Substitutions in a minibinder against an RloB-like protein

Target, an RloB-like protein from Pseudomonadota: MSKSRPQKQTLLLVGEGHDEEAFLKYLKSQLVGREVGLEVKIKNAKGKGAKHVVEWTIRQAKNADYDRVAVLLDTDQDWTPAVKKQAKSKKIIVLESDPCFEAMLLRLYGVTPERDSKKLKRQFEPYVNNAATNSVNYAEYFNPDALKSKRHLEKTIDQLLILLNT

Starting binder, 71 residues: SIITMMIITSIQIAIVSAIARALVKRYNYYAKEDPESDEAKYYYRLAARALRVKRALRRRYESLERELRAQ

Here is the predicted structure of the unmutated complex.
């Protein structure tokens, strides 16, 4: 689809699950004000792997004419060459969390993510005040100043800030 | 002294942590009914600000700790 530029740019950001949605909502609240010239819609694909996230996002994009569409997805499930091609053909910007969202954020603080899911959750919870689905809890460790100073550590964080005009 | 400043900063961290916890509780209370209410938005902003201040104070404490060890 040929891109037409309205007076205010529109961006659809889709998170794979509730933690990603909370994080994206927090960043929207901090970086996207009335005067920014950007309108951001946050949606939650309710994760079932990268294939689901991409396919769900394609359907959501048919319902509205967004200038840009991006997904934040984990690479540890269903992130195949076929899904990558599908996302590219639909001009979806993919923000990869390798192997997953919590691991990516922990690396910003020099923490080696545990491979075991339960141990990874225990590592991550202190960074989000033990409630990773509550968007306000990203303010302590993952505020804009922290992300700006650490964007060189994770390509996905840098790309996300660029999308939000930061 | 560096030790005196570390003690003061640790007290500040404790106070701001308690404030942030109370503000998050107030946000959660109002957001349960309506996350778009004026009260929910107000306490969201205050809680997020207190959490950012808490992080800044912890960074200051870490910087003082490094300075002490360099002596």
């Amino acid at each position: 689809m040929s891109k037409s530029r309205p007076q205010k740019q529109t961006l659809l950001l889709v998170g794979e699950g509730h933690d990603e949605e909370a994080f994206l909502k927090y960043l929207k609240s901090q970086l996207v004000g009335r005067e920014v010239g950007l309108e951001v819609k946050i949606k939650n694909a309710k994760g079932k792997g990268a294939k689901h996230v991409v396919e769900w996002t394609i359907r959501q994009a048919k319902n509205a004419d967004y200038d840009r569409v991006a997904v934040l997805l984990d690479t540890d499930q269903d992130w195949t060459p076929a899904v990558k091609k599908q996302a590219k053909s639909k001009k979806i910007i993919v923000l990869e969390s390798d192997p997953c969202f919590e691991a990516m954020l922990l690396r910003l603080y020099g923490v080696t993510p545990e491979r075991d899911s339960k141990k990874l959750k225990r590592q991550f919870e202190p960074y989000v005040n033990n409630a990773a689905t509550n968007s306000v809890n990203y303010a302590e460790y993952f505020n804009p100043d922290a992300l700006k100073s650490k964007r060189h550590l994770e390509k996905t964080i840098d790309q996300l800030l660029i999308l939000l005009n930061t | 002294s560096i030790i005196t400043m570390m003690i003061i900063t640790s007290i500040q961290i404790a106070i701001v942590s308690a404030i942030a916890r109370a503000l998050v509780k107030r946000y959660n209370y109002y957001a349960k009914e309506d996350p778009e209410s004026d009260e929910a938005k107000y306490y969201y902003r205050l809680a997020a600000r207190a959490l950012r201040v808490k992080r800044a104070l912890r960074r200051r404490y870490e910087s003082l700790e490094r300075e002490l060890r360099a002596q």

The site centres on the target's helical residues S135, V136 and A139 and the loop residues E140, Y141 and N143. On the binder's second helix, Y44 lies against target S29, S135 and V136, L51 against A139 and E140, and R55 against E140 and Y141. Binder R52 and K54 form salt bridges with target D145 and E140, respectively. On the binder's first helix, Y27 meets target V136 and N28 hydrogen-bonds to N134.

All structures and binding effects here are computed, not measured, and may be mistaken. Each trial alters the best binder so far, called the reference, and is compared with it.

Trial 1. For L51T with R58K, the predicted verdict is strongly unfavorable. Binder L51 rests on target A139 and E140, while R58 only grazes E140 and Y141. The variant has no reliable placement on the target. Threonine may be too short and polar to replace leucine, but the two effects cannot be separated.

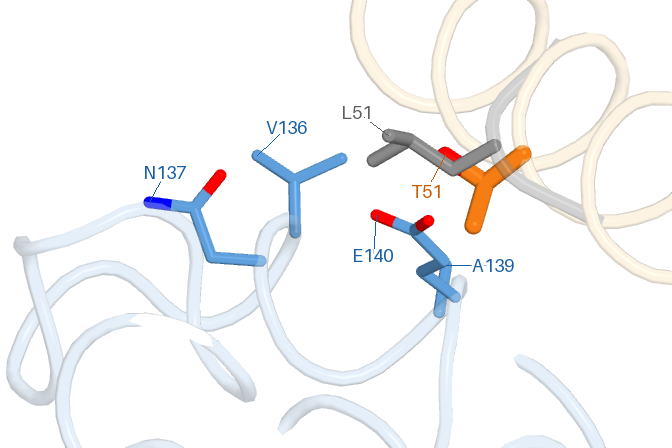
L51T overlaid on the reference pose, with the old side chain gray, the new one orange, and target V136, N137, A139 and E140 blue. Dashes in these pictures mark polar contacts in a single prediction; a bond that most other predictions lack is treated as absent in the text.

Trial 2. On the second helix, R52S is predicted to weaken binding greatly. The arginine hydrogen-bonds to target Q30, lies along A139 and N143, and pairs with D145. Serine has neither its reach nor its charge, which may be why no convincing complex emerges in this sequence context.

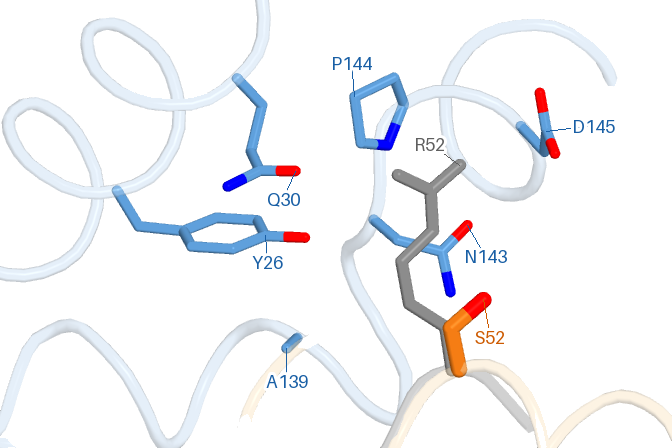
R52S overlaid on the reference pose, near target Q30, A139, N143 and D145.

Trial 3. The A48W and R52N variant is expected to bind far more weakly than the reference. Binder A48 sits close to target Q30, V136 and A139, where tryptophan may not fit, and asparagine lacks the charge that paired R52 with D145. With no dependable pose, either could be responsible.

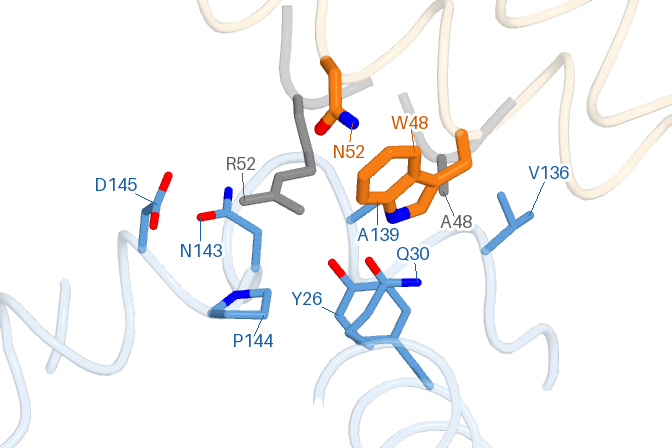
A48W and R52N among target Q30, V136, A139, N143 and D145.

Trial 4. Looking at V24A with A47M, the computed verdict is very unfavorable. Both binder positions brush target V136, one from each helix. Shrinking one while enlarging the other could upset the fit, but the variant's placement is uncertain and such light contacts explain little.

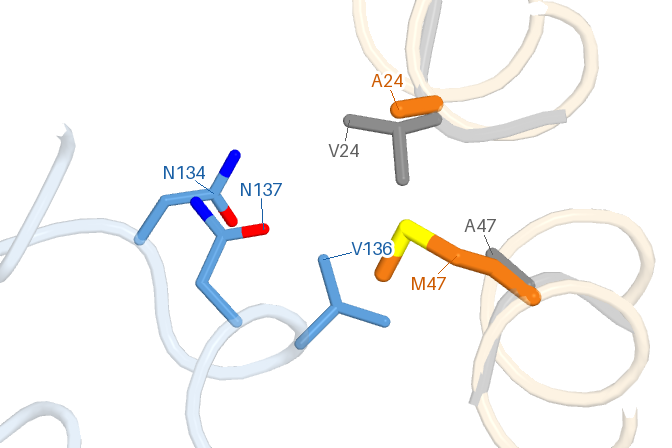
V24A and A47M overlaid on the reference pose, beside target N134, V136 and N137.

Trial 5. A single substitution, A47Y, weakens predicted binding. Tyrosine makes fuller contact with target V136 than alanine does, but the binder shifts. Its Y44 leaves target S29 and S135 and hydrogen-bonds to Q30 instead, while its R58 settles against Y141. The added bulk seems to cost more in displacement than it returns in contact.

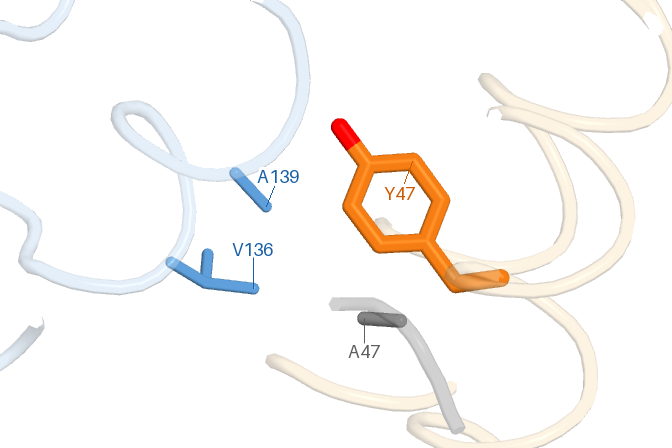
A47Y beside target V136 and A139.

Trial 6. The L51R variant is modelled as a much weaker binder than the reference, with no clear bound arrangement. Target E140 might look like a partner for arginine, but leucine also covers the methyl group of A139. A long, charged side chain probably suits that patch poorly.

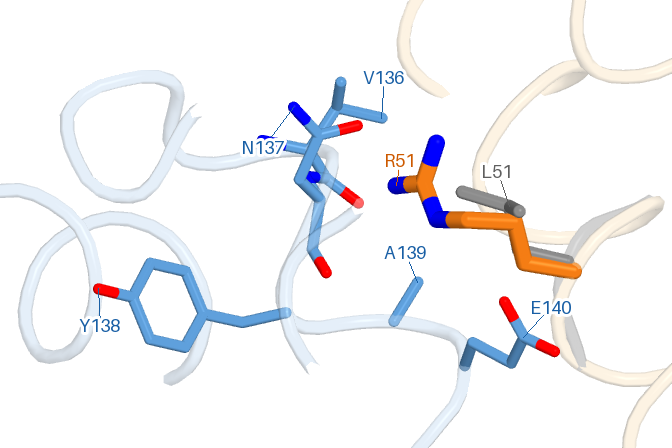
L51R overlaid on the reference pose, near target V136, A139 and E140.

Trial 7. For Y44R with L51Y, the prediction is strongly unfavorable. The pair removes the ring lying on target S29, S135 and V136 and puts a larger residue over A139 and E140. No trustworthy pose results, perhaps because two packing sites are disturbed at once.

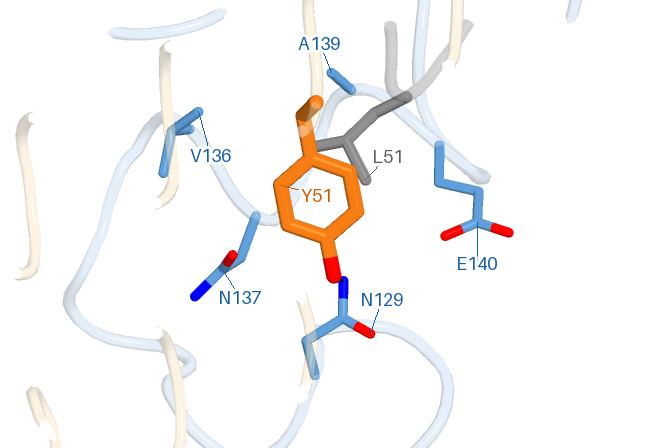
L51Y with target N129, V136, N137, A139 and E140.

Trial 8. Together on the second helix, Y44F and R59E strengthen predicted binding. Phenylalanine gives up the hydrogen bond to target S135 but stays against S135 and V136, and meets Y26 in place of S29. Binder L51 now reaches V136 too. Position 59 has no lasting target contact before or after. Better nonpolar packing or the change in charge could be at work, and both substitutions enter the new reference.

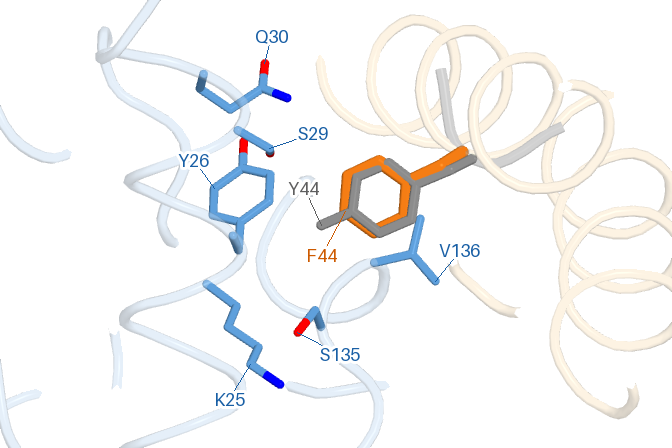
Y44F among target Y26, S29, S135 and V136.

Trial 9. The Y27M and A48K variant is predicted to bind far more weakly than this reference, and cannot be placed with certainty. Methionine replaces a ring resting on target V136, while lysine brings length and charge into what looks like a tight space by target Y26, Q30, V136 and A139. Either may do the harm.

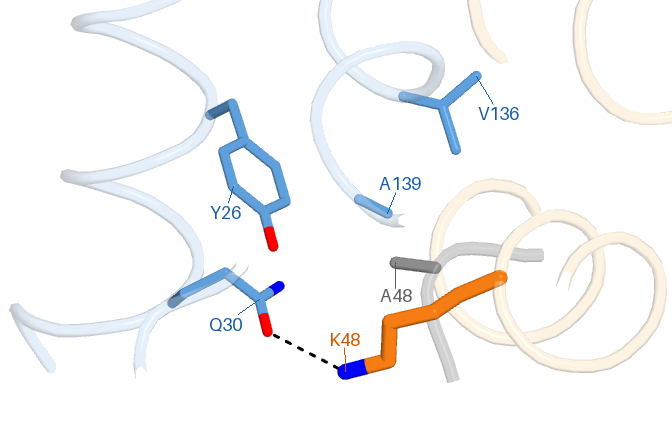
A48K facing target Y26, Q30, V136 and A139.

Trial 10. Looking at V24L with L51M, the modelled verdict is very unfavorable. In the reference, both binder residues touch target V136, and L51 also covers A139 and E140. The replacements are still hydrophobic, yet no reliable complex results, suggesting that shape matters here as well.

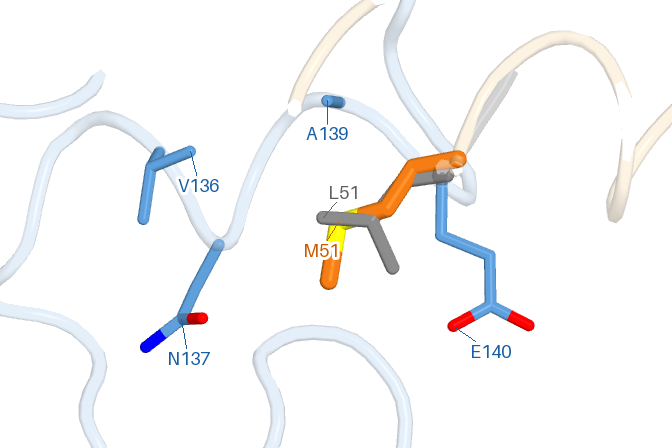
L51M overlaid on the reference pose, by target V136, A139 and E140.

Trial 11. In the middle of the interface, L51A is expected to weaken binding. Alanine keeps contact with target A139 and E140 but falls short of V136, and binder R52 loses its hydrogen bond to Q30. A small nonpolar residue apparently preserves the pose while filling the site less well.

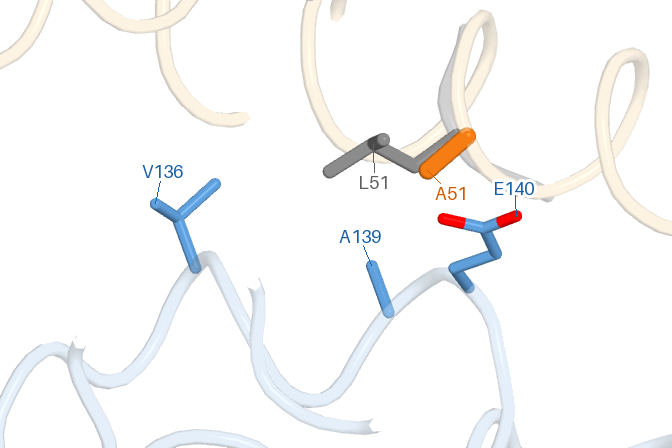
L51A against target V136, A139 and E140.

Trial 12. The L51Y and R52L variant is a weaker predicted binder than the reference. Tyrosine keeps target A139 and E140, reaches N129 and hydrogen-bonds to N137, but both it and binder Y27 are now off V136. Leucine at 52 retains only N143, giving up Q30, P144 and D145. The new contacts do not appear to repay these losses.

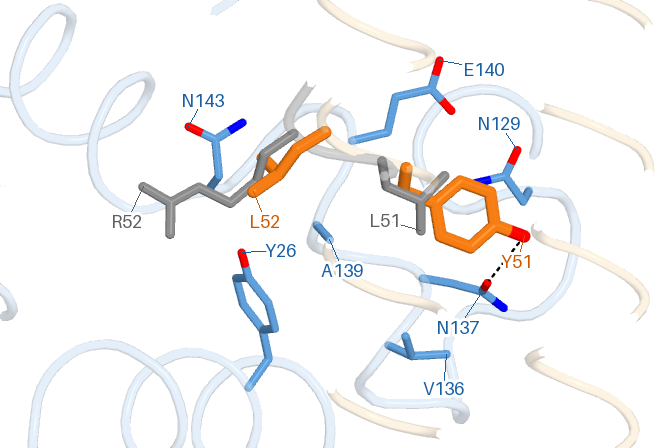
L51Y and R52L with target N129, V136, N137, E140 and N143.

Trial 13. For L51K with R52G, the computed verdict is strongly unfavorable, and the binding mode is unresolved. Lysine puts charge where leucine covers target V136 and A139, echoing L51R. Glycine removes the side chain linking to target Q30 and D145 and may loosen the helix. Their separate costs are unknown.

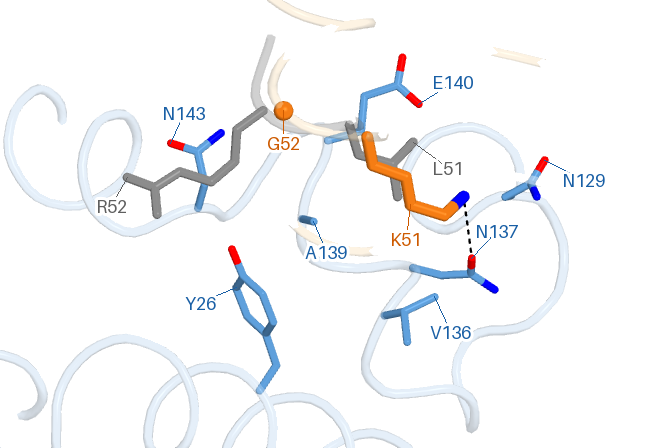
L51K and R52G near target V136, A139, E140 and N143.

Trial 14. Paired in the binder, F44Y and R52S strengthen predicted binding and give the new reference. The restored hydroxyl of Y44 hydrogen-bonds to target S29 and S135. Serine keeps only the contact with N143, and binder V24 and L51 ease away from V136. This design differs from the trial 2 variant only by R59E, so glutamate at 59 is what makes the difference when serine occupies 52. The contact changes here do not show why.

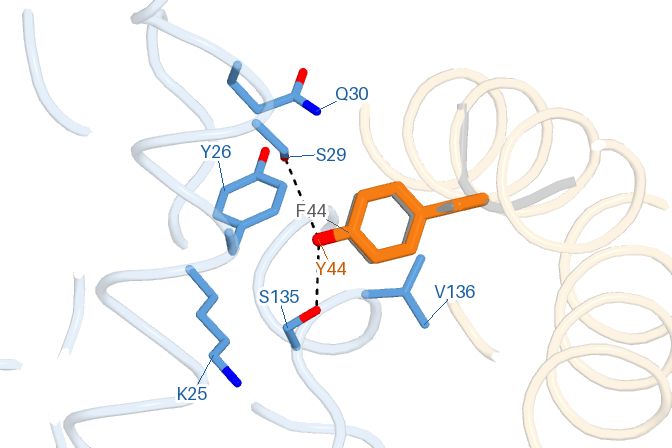
F44Y among target Y26, S29, S135 and V136.

Trial 15. The Y44L and A47G variant is expected to be a far weaker binder than the reference, and lacks a dependable pose. Leucine cannot make tyrosine's hydrogen bonds to target S29 and S135. Glycine removes a methyl group near V136 and may also destabilize the helix.

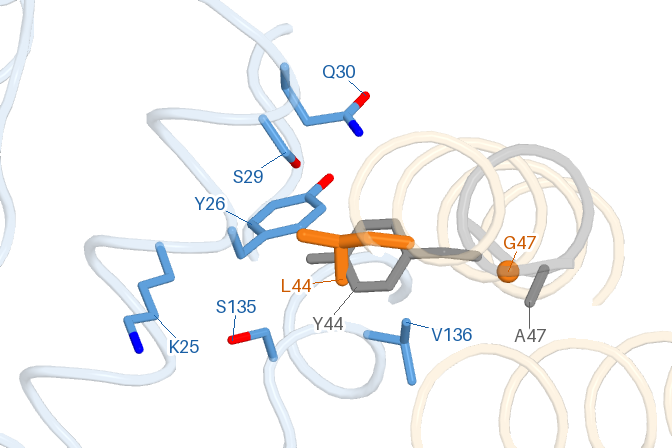
Y44L and A47G by target S29, S135 and V136.

Trial 16. Looking at A48S with K54Y, the predicted verdict is very unfavorable. Tyrosine cannot reproduce the salt bridge from binder K54 to target E140, and serine adds a polar group near V136 and A139. Either could explain why the variant finds no convincing position.

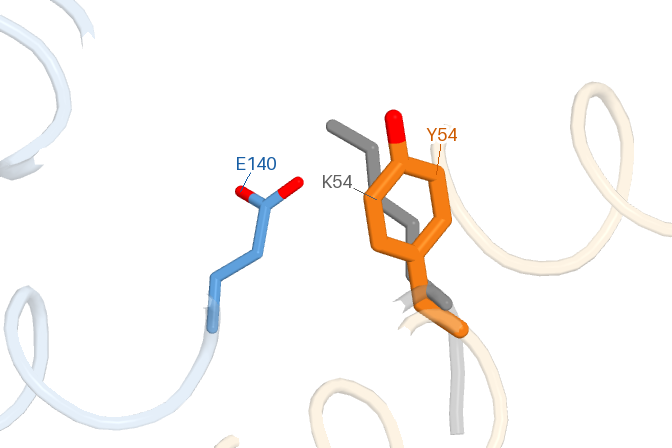
K54Y overlaid on the reference pose, beside target E140.

Trial 17. Along the second helix, A48S and R55E greatly weaken modelled binding and leave the pose uncertain. Binder R55 lies on target E140 and Y141, so glutamate there could be repelled by E140. However, A48S is shared with the previous trial and could account for both results.

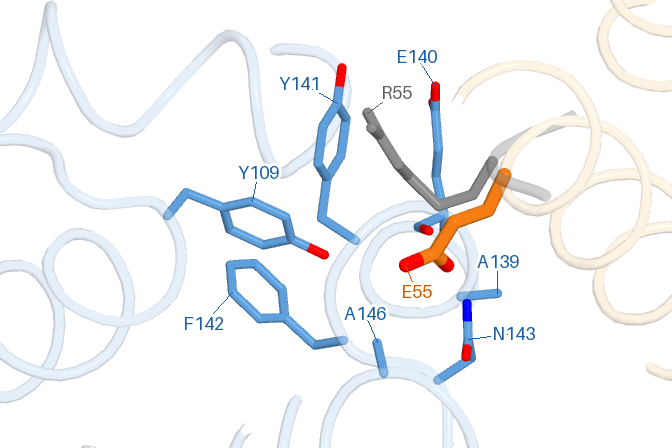
R55E overlaid on the reference pose, near target Y109, E140, Y141 and N143.

Trial 18. The A47F and K54H variant is computed to bind much more weakly than the reference, without a reliable placement. A ring at 47 may crowd target V136, as A47Y suggests. Histidine, shorter than lysine and mostly uncharged, is probably a poor partner for target E140.

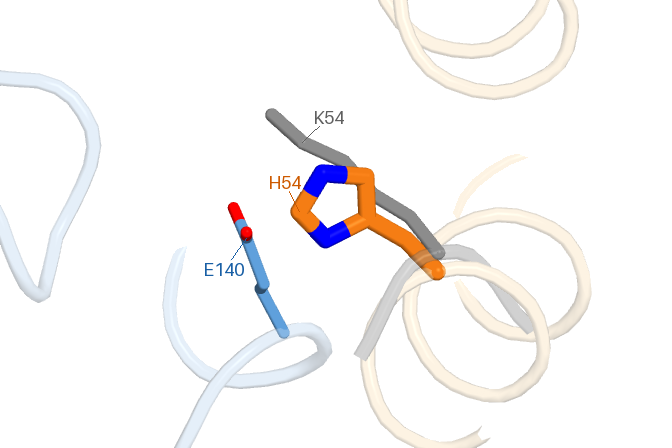
K54H overlaid on the reference pose, beside target E140.

Trial 19. For R55G, the predicted verdict is favorable, and the substitution is kept. Glycine gives up arginine's contact with target Y141 and only skims E140, but its neighbours gain. Binder L51 regains V136, S52 hydrogen-bonds to the backbone of A139, and R58 settles on Y141. Removing a long side chain may let the helix seat more closely, outweighing glycine's usual cost in a helix.

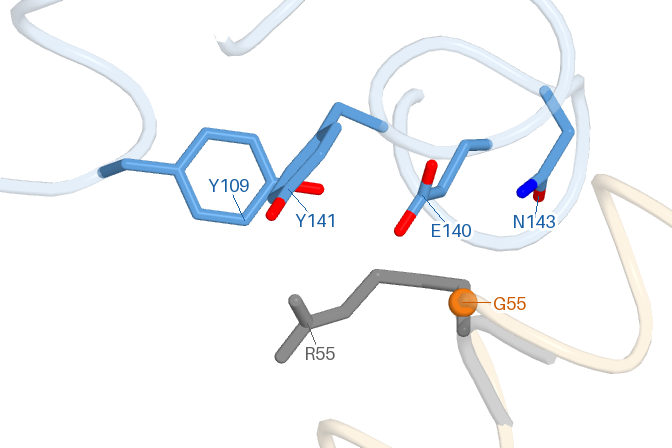
R55G with target Y109, E140, Y141 and N143.

The best design overall comes from trial 19: SIITMMIITSIQIAIVSAIARALVKRYNYYAKEDPESDEAKYYYRLAARALSVKGALRERYESLERELRAQ

It differs from the start by R52S, R55G and R59E, and its predicted binding is far better. In its confidently modelled interface, binder R58 also hydrogen-bonds to target Y141, and binder E59 forms a salt bridge with target K150, a possible reason for the value of that glutamate.

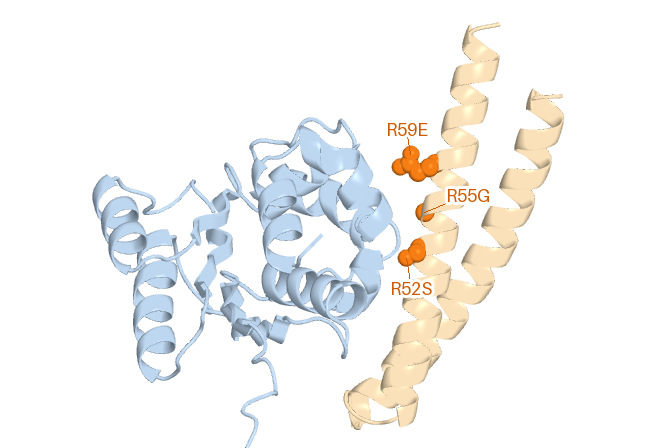
The final complex, with the target pale blue, the binder pale orange and the side chains that differ from the start as orange spheres.

The predictions favor a binder that covers target V136 and A139 with well-fitted hydrophobic side chains. On the binder, that means leucine at 51, supported by Y27, and an aromatic ring at 44, where tyrosine also bonds to target S29 and S135. Around this core they favor matched polar partners: binder N28 for target N134, K54 for E140, R58 for Y141 and E59 for K150. Small residues suit 52 and 55, although serine at 52 is favored only alongside E59, and glycine at 55 is tested only with both present.

The predictions disfavor arginine or alanine at 51 and tyrosine at 47. Less directly, since the evidence comes from paired substitutions, they argue for keeping alanine at 47 and 48 and valine at 24, and against removing the ring at 44 or the positive charge at 54.